A binder for this site has to cover a greasy patch, formed largely by loops, while also accommodating the charged side chains around it. Burying nonpolar surface is usually favorable, but burying a charge without a partner is costly, so shape and chemistry must fit together. The target is a bacterial DUF5615 domain-containing protein, possibly a single domain of it, and the binder is a helical miniprotein of 86 residues. All structures and outcomes here are predictions from a model, and none has been checked by experiment.

Target sequence: MRLFIDECLSPTFARQLAELGHDAIHPLHGGRRGQLDHTVKDACIAEDRVIVTENVGDFKALLGKEPIHPGLIALPQTGRVQGWALILAALAFLERQGRDPMDALVNHCLEFDETGKPRLHPLFAPD

Starting binder: DAQDDDASMSSRQRAMREAMEKFGPVFEKLREAVERGEGEEGFKQALAEISGSDESEKMKYLAKEMAKFMFRRFRRRAEERRARRQ

This is the structural model for those sequences.
């Protein structure tokens, strides 16, 4: 997959995803520290990257206004160890959908319910 | 908040589904053209077919944005496949 790891998440997630064969970046590694969420969103759309973030509300609002976007993986705030486990669970869930994970996420958000189960939902701004 | 159930769809979500139904053949022709190495011509043709359709300006705008997104993704995937072949 092509992924953008939000600034508030551990930069080690991008390295670990790269070791698994994904194209993942973090702002610390790409010289993008301190960018506004709007700038991040525009760059990820242009670069065809799924955003991985704990800042769910802001990115849902920004992406939901776009006619088309690569999608969002929304993590609960759980710390580095649990955050990595949820990323792996998200990737495994997407691989099981019977289609390319990047195609499954177009205009969608992947979230986790209270039991930690992944759920994939359409992401559009409210009417 | 929680994801809406399948019985509830926004107007924008319906527009996206409608665009896929109406312009699906256009998008598939674009994908095939990119696979043949004719992506630039295929993209121009896709935009022309959308512009020439008997659809609302709003639907045409959405379909053109979808075609731009798909063209970028199809090109990248085609280039990646060539680079990884062998």
């Amino acid at each position: 997959m092509r992924l953008f790891i939000d600034e508030c998440l551990s930069p080690t997630f991008a390295r670990q995803l790269a070791e698994l064969g994904h194209d993942a970046i973090h702002p610390l590694h790409g010289g993008r520290r301190g960018q506004l969420d709007h700038t991040v969103k525009d760059a990820c759309i242009a670069e065809d990257r799924v955003i991985v973030t704990e800042n769910v509300g802001d990115f849902k609002a920004l992406l939901g206004k776009e006619p088309i976007h690569p999608g969002l993986i929304a993590l609960p705030q759980t710390g580095r160890v649990q955050g990595w486990a949820l990323i792996l669970a998200a990737l495994a869930f997407l691989e099981r959908q019977g289609r390319d994970p990047m195609d499954a996420l177009v205009n969608h958000c992947l979230e986790f319910d209270e039991t930690g189960k992944p759920r994939l939902h359409p992401l559009f701004a409210p009417d | 908040d929680a994801q809406d159930d399948d019985a509830s769809m926004s107007s924008r979500q319906r527009a996206m589904r409608e665009a896929m139904e109406k312009f699906g053949p256009v998008f598939e022709k674009l994908r095939e053209a990119v696979e043949r190495g004719e992506g630039e011509e295929g993209f121009k043709q896709a935009l022309a077919e959308i512009s020439g359709s008997d659809e609302s300006e709003k639907m045409k705008y959405l379909a053109k944005e979808m075609a731009k997104f798909m063209f970028r993704r199809f090109r990248r995937r085609a280039e990646e496949r060539r680079a990884r072949r062998q």

The binder meets the target with helices 1 and 3. Each candidate makes one swap in the working design, which is the best so far and initially the starting binder.

We begin with F69N. The binder's Phe69, on helix 3, rests against the target's Ile68, His69, Pro70 and Val106. Predicted binding is sharply reduced, and the swap is dropped. The model cannot place this candidate with confidence, so there are no new contacts to read. A small polar amide is probably a poor substitute for a broad ring on this mostly nonpolar surface.

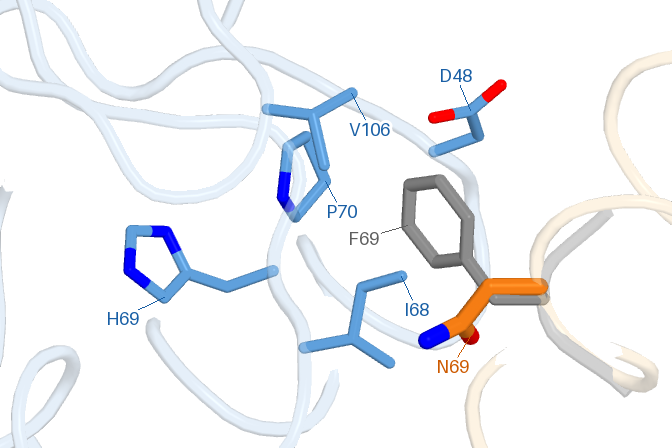
F69N laid onto the earlier design's pose near target Ile68, His69, Pro70 and Val106, with the old side chain gray, the new one orange and target residues blue. The close-ups each come from a single predicted structure, whose polar contacts are dashed; only those that persist from model to model count as bonds in the text.

R73Q lies one turn along the same helix. The binder's Arg73 forms salt bridges with the target's Asp48 and Asp103, and both touches Met102 and hydrogen-bonds to its backbone. By the model, the candidate is much less likely to bind, and Arg73 stays. No reliable pose emerges. Glutamine can donate hydrogen bonds, but it lacks the long reach and charged guanidinium group that appear to tie these partners together.

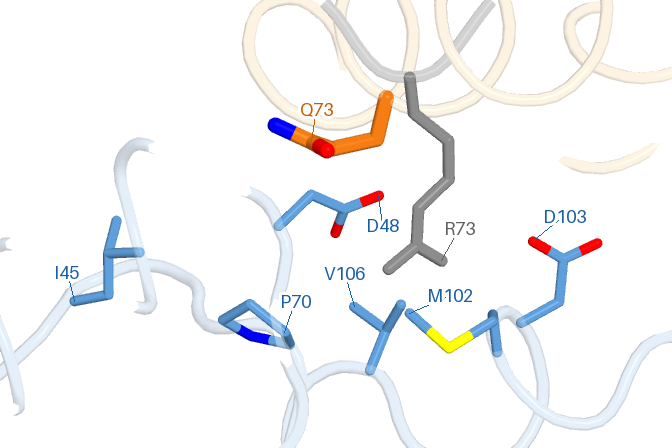
R73Q beside target Asp48, Met102 and Asp103.

Q3D alters a loop near the binder's N-terminus, where Gln3 has no lasting contact with the target. Predicted binding is essentially unchanged, so the swap is not kept. The aspartate finds no steady partner either, and its charge presumably sits too far away to matter.

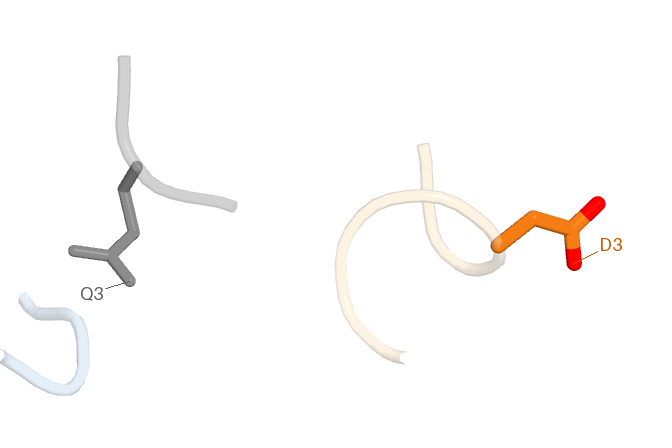
Q3D with the old binder laid onto the new pose and no target residue near enough to draw.

With F69W, tryptophan replaces the binder ring that covers the target's Ile68, His69, Pro70 and Val106. The model finds binding about as likely as before, and Phe69 remains. The indole keeps those neighbors, reaches the target's Ile45 and Asp48, and hydrogen-bonds to the Ile45 backbone. The pose shifts: binder Met16 gains target Pro67 and binder Met70 gains target Ile68, while binder Gln13 loses target Pro122. A larger aromatic seems to fit, but added contacts need not add up to a gain.

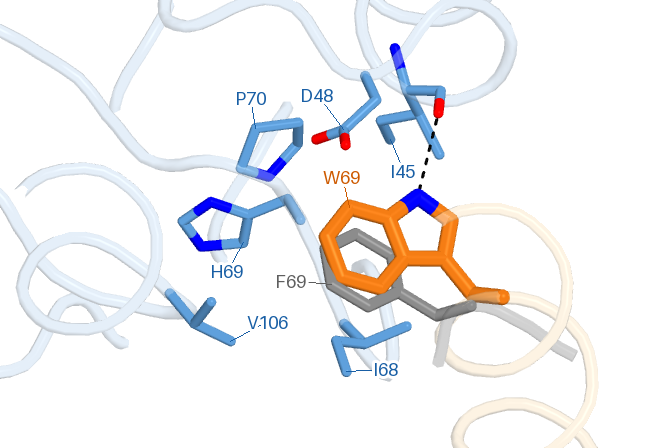
F69W among target Ile45, Asp48, Ile68, His69, Pro70 and Val106.

R73L puts leucine in place of the binder arginine that links the target's Asp48, Asp103 and Met102. Predicted binding falls steeply, and the candidate is set aside. Its position on the target is uncertain. Leucine could in principle lie against methionine, but it offers nothing to carboxylates or a backbone carbonyl, which suggests that nonpolar contact alone is insufficient here.

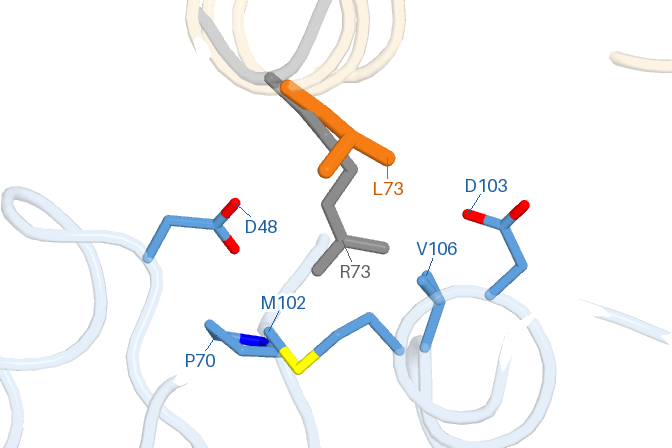
R73L laid onto the earlier design's pose near target Asp48, Met102 and Asp103.

Q3E returns to the binder's Gln3, which has no stable target partner. Predicted binding holds level, and the working design stands. Glutamate also stays clear of the target. A contact appears elsewhere, between binder Met16 and target Asn107, with no evident benefit.

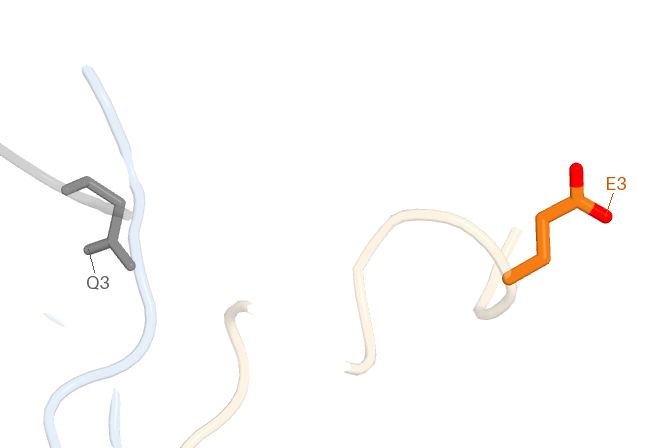
Q3E with the old binder laid onto the new pose, without any target residue close enough to show.

Q13E turns an amide into a carboxylate on helix 1, where the binder's Gln13 leans on the target's Pro122 and Phe124. Predicted binding is improved, and this candidate becomes the working design. Glu13 touches the same residues, and binder Met16 meets target Asn107. That contact also came with Q3E, however, and no new salt bridge appears, so the contacts leave the gain unexplained.

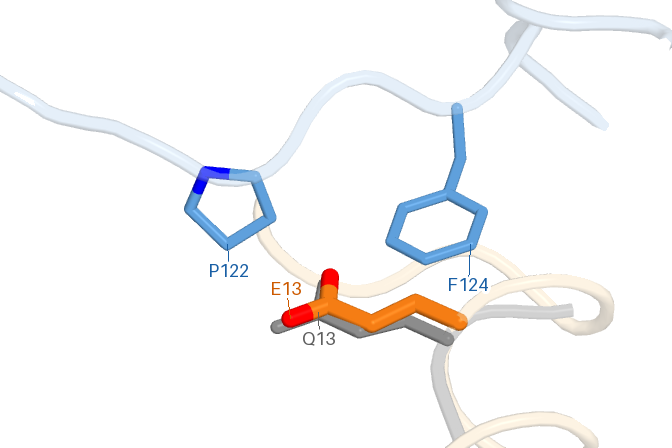
Q13E next to target Pro122 and Phe124.

R73K exchanges one positive side chain for another at the binder position that engages the target's Asp48, Asp103 and Met102 backbone. The candidate is far less likely to bind, by the model, and is discarded. Again there is no trustworthy pose. Lysine is shorter and ends in a single ammonium group, whereas arginine spreads hydrogen-bond donors across a flat tip. Taken with glutamine and leucine, this suggests that the site needs arginine's geometry as well as its charge.

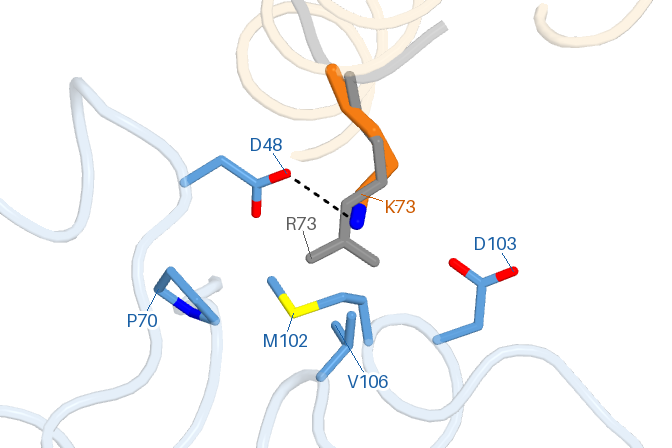
R73K near target Asp48, Met102 and Asp103.

L62F concerns the binder's Leu62, which touches the target's Pro67 from helix 3. The result is a large reduction in predicted binding, so leucine is retained. Phe62 still meets Pro67, but binder Met16 loses target Ile68. Although aromatic rings often pair well with proline, the added bulk here may disturb how the neighboring helix sits.

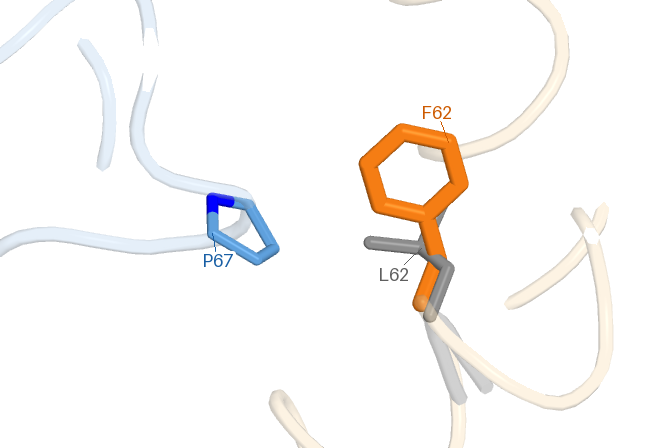
L62F against target Pro67.

E65D shortens the binder's Glu65, another helix 3 neighbor of the target's Pro67, by one methylene. Predicted binding is greatly reduced, and the swap is rejected. Asp65 keeps the proline contact, yet binder Met16 again parts from target Ile68. Since the charge is conserved, likelier causes are the shorter reach or aspartate's weaker tendency to form a helix.

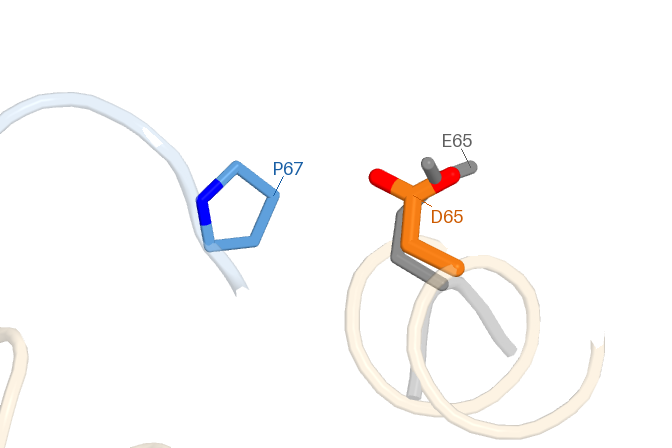
E65D beside target Pro67.

M16F changes the binder's Met16, which extends from helix 1 to the target's Ile68, Asn107 and Phe124. By the model, this candidate is more likely to bind, and Phe16 joins Glu13 in the working design. The ring keeps the same partners, and binder Arg12 gains contact with target Lys65. A rigid, broad side chain plausibly fills the space by Ile68 and Phe124 better than flexible methionine, with less freedom to lose on binding.

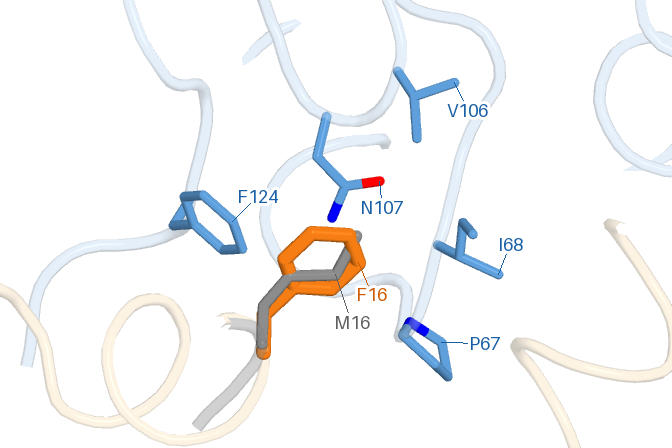
M16F among target Pro67, Ile68, Val106, Asn107 and Phe124.

R76I replaces a helix 3 residue with mixed surroundings: the binder's Arg76 forms a salt bridge with the target's Asp48 but also lies against the like-charged Arg2. Predicted binding scarcely moves, and Arg76 stays. Ile76 touches only Arg2. Meanwhile binder Arg72 reaches target Ala46 and hydrogen-bonds to the Ile45 backbone, and binder Arg73 adds close contact with Asp48. Relief from repulsion, with help from these neighbors, may offset the lost salt bridge.

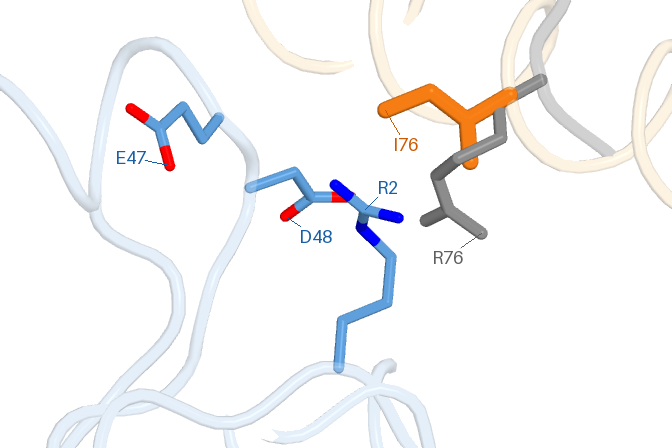
R76I near target Arg2, Glu47 and Asp48.

R12Q removes a charge from helix 1. The binder's Arg12 hydrogen-bonds to the backbone of the target's Lys65 and lies along Lys65, Phe124 and Ala125. Binding is predicted to be about the same, and the swap is not adopted. Gln12 keeps Phe124 and hydrogen-bonds to the target backbone at Gly64, Glu66 and Ala125. One set of polar contacts seems to stand in for another.

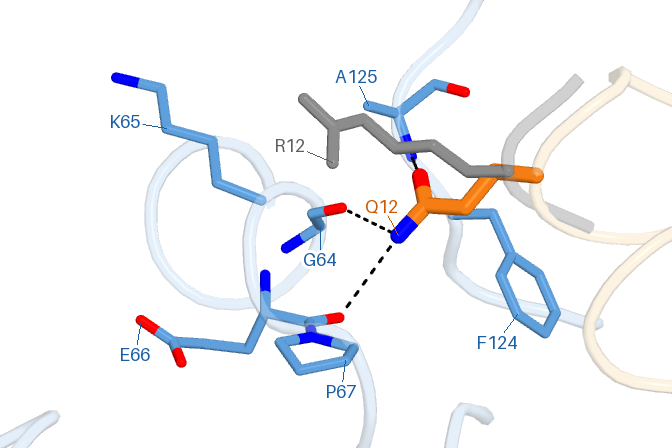
R12Q with target Gly64, Lys65, Glu66, Phe124 and Ala125.

F69W now comes on the background of Q13E+M16F, where the binder's Phe69 still covers the target's Ile68, His69, Pro70 and Val106. Predicted binding is unchanged, leaving phenylalanine in place. Trp69 again reaches Ile45 and Asp48 and hydrogen-bonds to the Ile45 backbone, though it gives up His69. Binder Met70 also gains target Ile68. On both backgrounds, the two aromatics appear to serve about equally well.

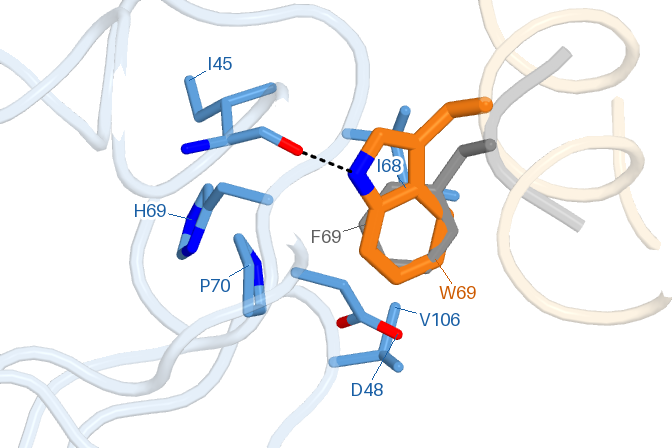
F69W surrounded by target Ile45, Asp48, Ile68, Pro70 and Val106.

S11T adds a methyl group to the binder's Ser11, on helix 1, which hydrogen-bonds to the target's Asp127 through both backbone and side chain. The model rates binding about equally likely, so serine remains. Thr11 preserves both interactions, as its hydroxyl would suggest, and the methyl seems to contribute little.

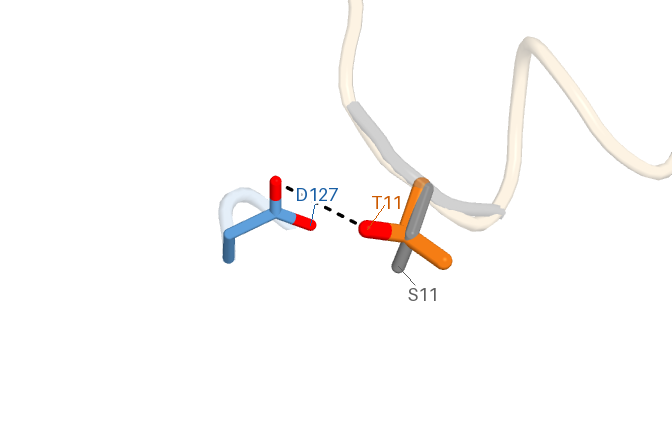
S11T beside target Asp127.

E13D shortens the binder's Glu13, which rests on the target's Pro122 and Phe124. Predicted binding is reduced, and glutamate is kept. Asp13 retains both neighbors, and binder Arg76 adds close contact with target Asp48, so the contacts do not account for the loss. Negative charge alone is apparently not enough; glutamate's extra length or greater helix propensity may matter too.

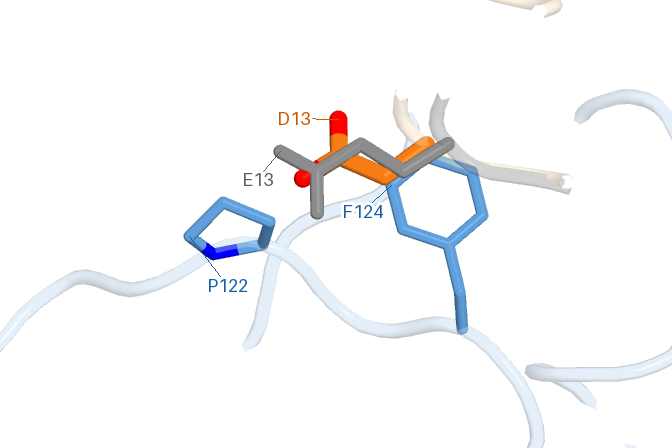
E13D next to target Pro122 and Phe124.

F69S puts serine where the binder's Phe69 spans the target's Ile68, His69, Pro70 and Val106. The candidate is much less likely to bind, by the model, and is not carried forward. Ser69 reaches only Ile68, and binder Phe16 loses its own contact with that residue. With the asparagine and tryptophan results, this points to a need for a large, mostly nonpolar side chain, which may also help seat helix 1.

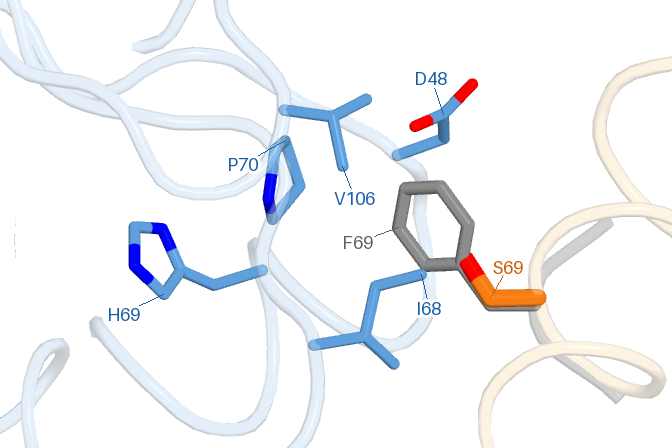
F69S near target Ile68, His69, Pro70 and Val106.

R12D reverses the charge of the binder's Arg12, which touches the target's Lys65, Phe124 and Ala125 and hydrogen-bonds to the Lys65 backbone. Predicted binding is about unchanged, and the working design keeps arginine. Asp12 retains only Phe124. Since positive, neutral and negative residues fare alike, the polar contacts at this position probably count for little.

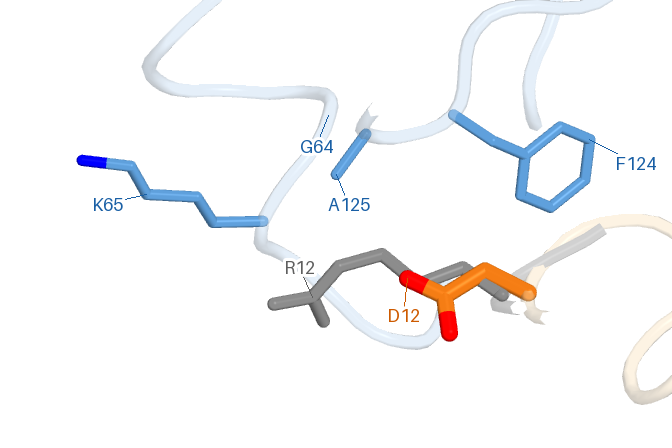
R12D with target Gly64, Lys65, Phe124 and Ala125.

The best design overall is Q13E+M16F. Its predicted binding is greatly improved over the starting binder, and the model is confident of its interface.

Final binder: DAQDDDASMSSRERAFREAMEKFGPVFEKLREAVERGEGEEGFKQALAEISGSDESEKMKYLAKEMAKFMFRRFRRRAEERRARRQ

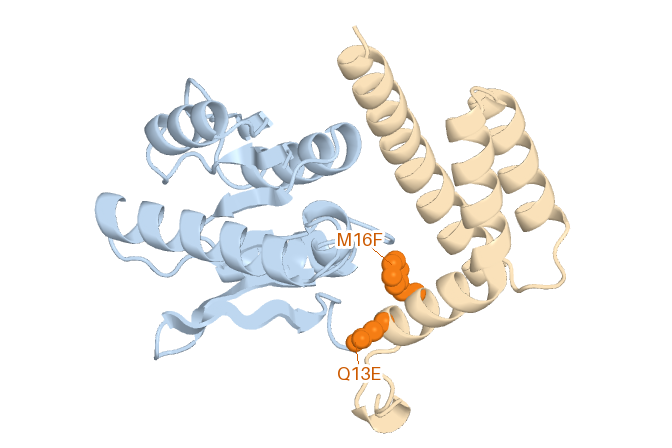
The whole final complex, with the target pale blue, the binder pale orange and the changed side chains at binder positions 13 and 16 as orange spheres.

The predictions favor a binder with aromatic rings on either side of the target's Ile68: phenylalanine or tryptophan at binder position 69, reaching Pro70 and Val106, and phenylalanine at 16, reaching Phe124. They favor arginine specifically at binder position 73, between the target's Asp48 and Asp103, and glutamate at 13, over the target's Pro122 and Phe124. Beside the target's Pro67, binder Leu62 and Glu65 are best kept. Binder Tyr61 also touches Pro67, Met66 touches Ile68, and Arg77 pairs with the target's Asp100 and Asp103, but these positions were never varied.

Binder positions 3, 11, 12 and 76 tolerate the swaps tried. The changes to avoid, by the model, are small polar residues at 69, glutamine, leucine or even lysine at 73, phenylalanine at 62, and shortening either Glu13 or Glu65 to aspartate. Loss of contact between binder position 16 and the target's Ile68 is also a warning sign, since it accompanies several large drops in predicted binding.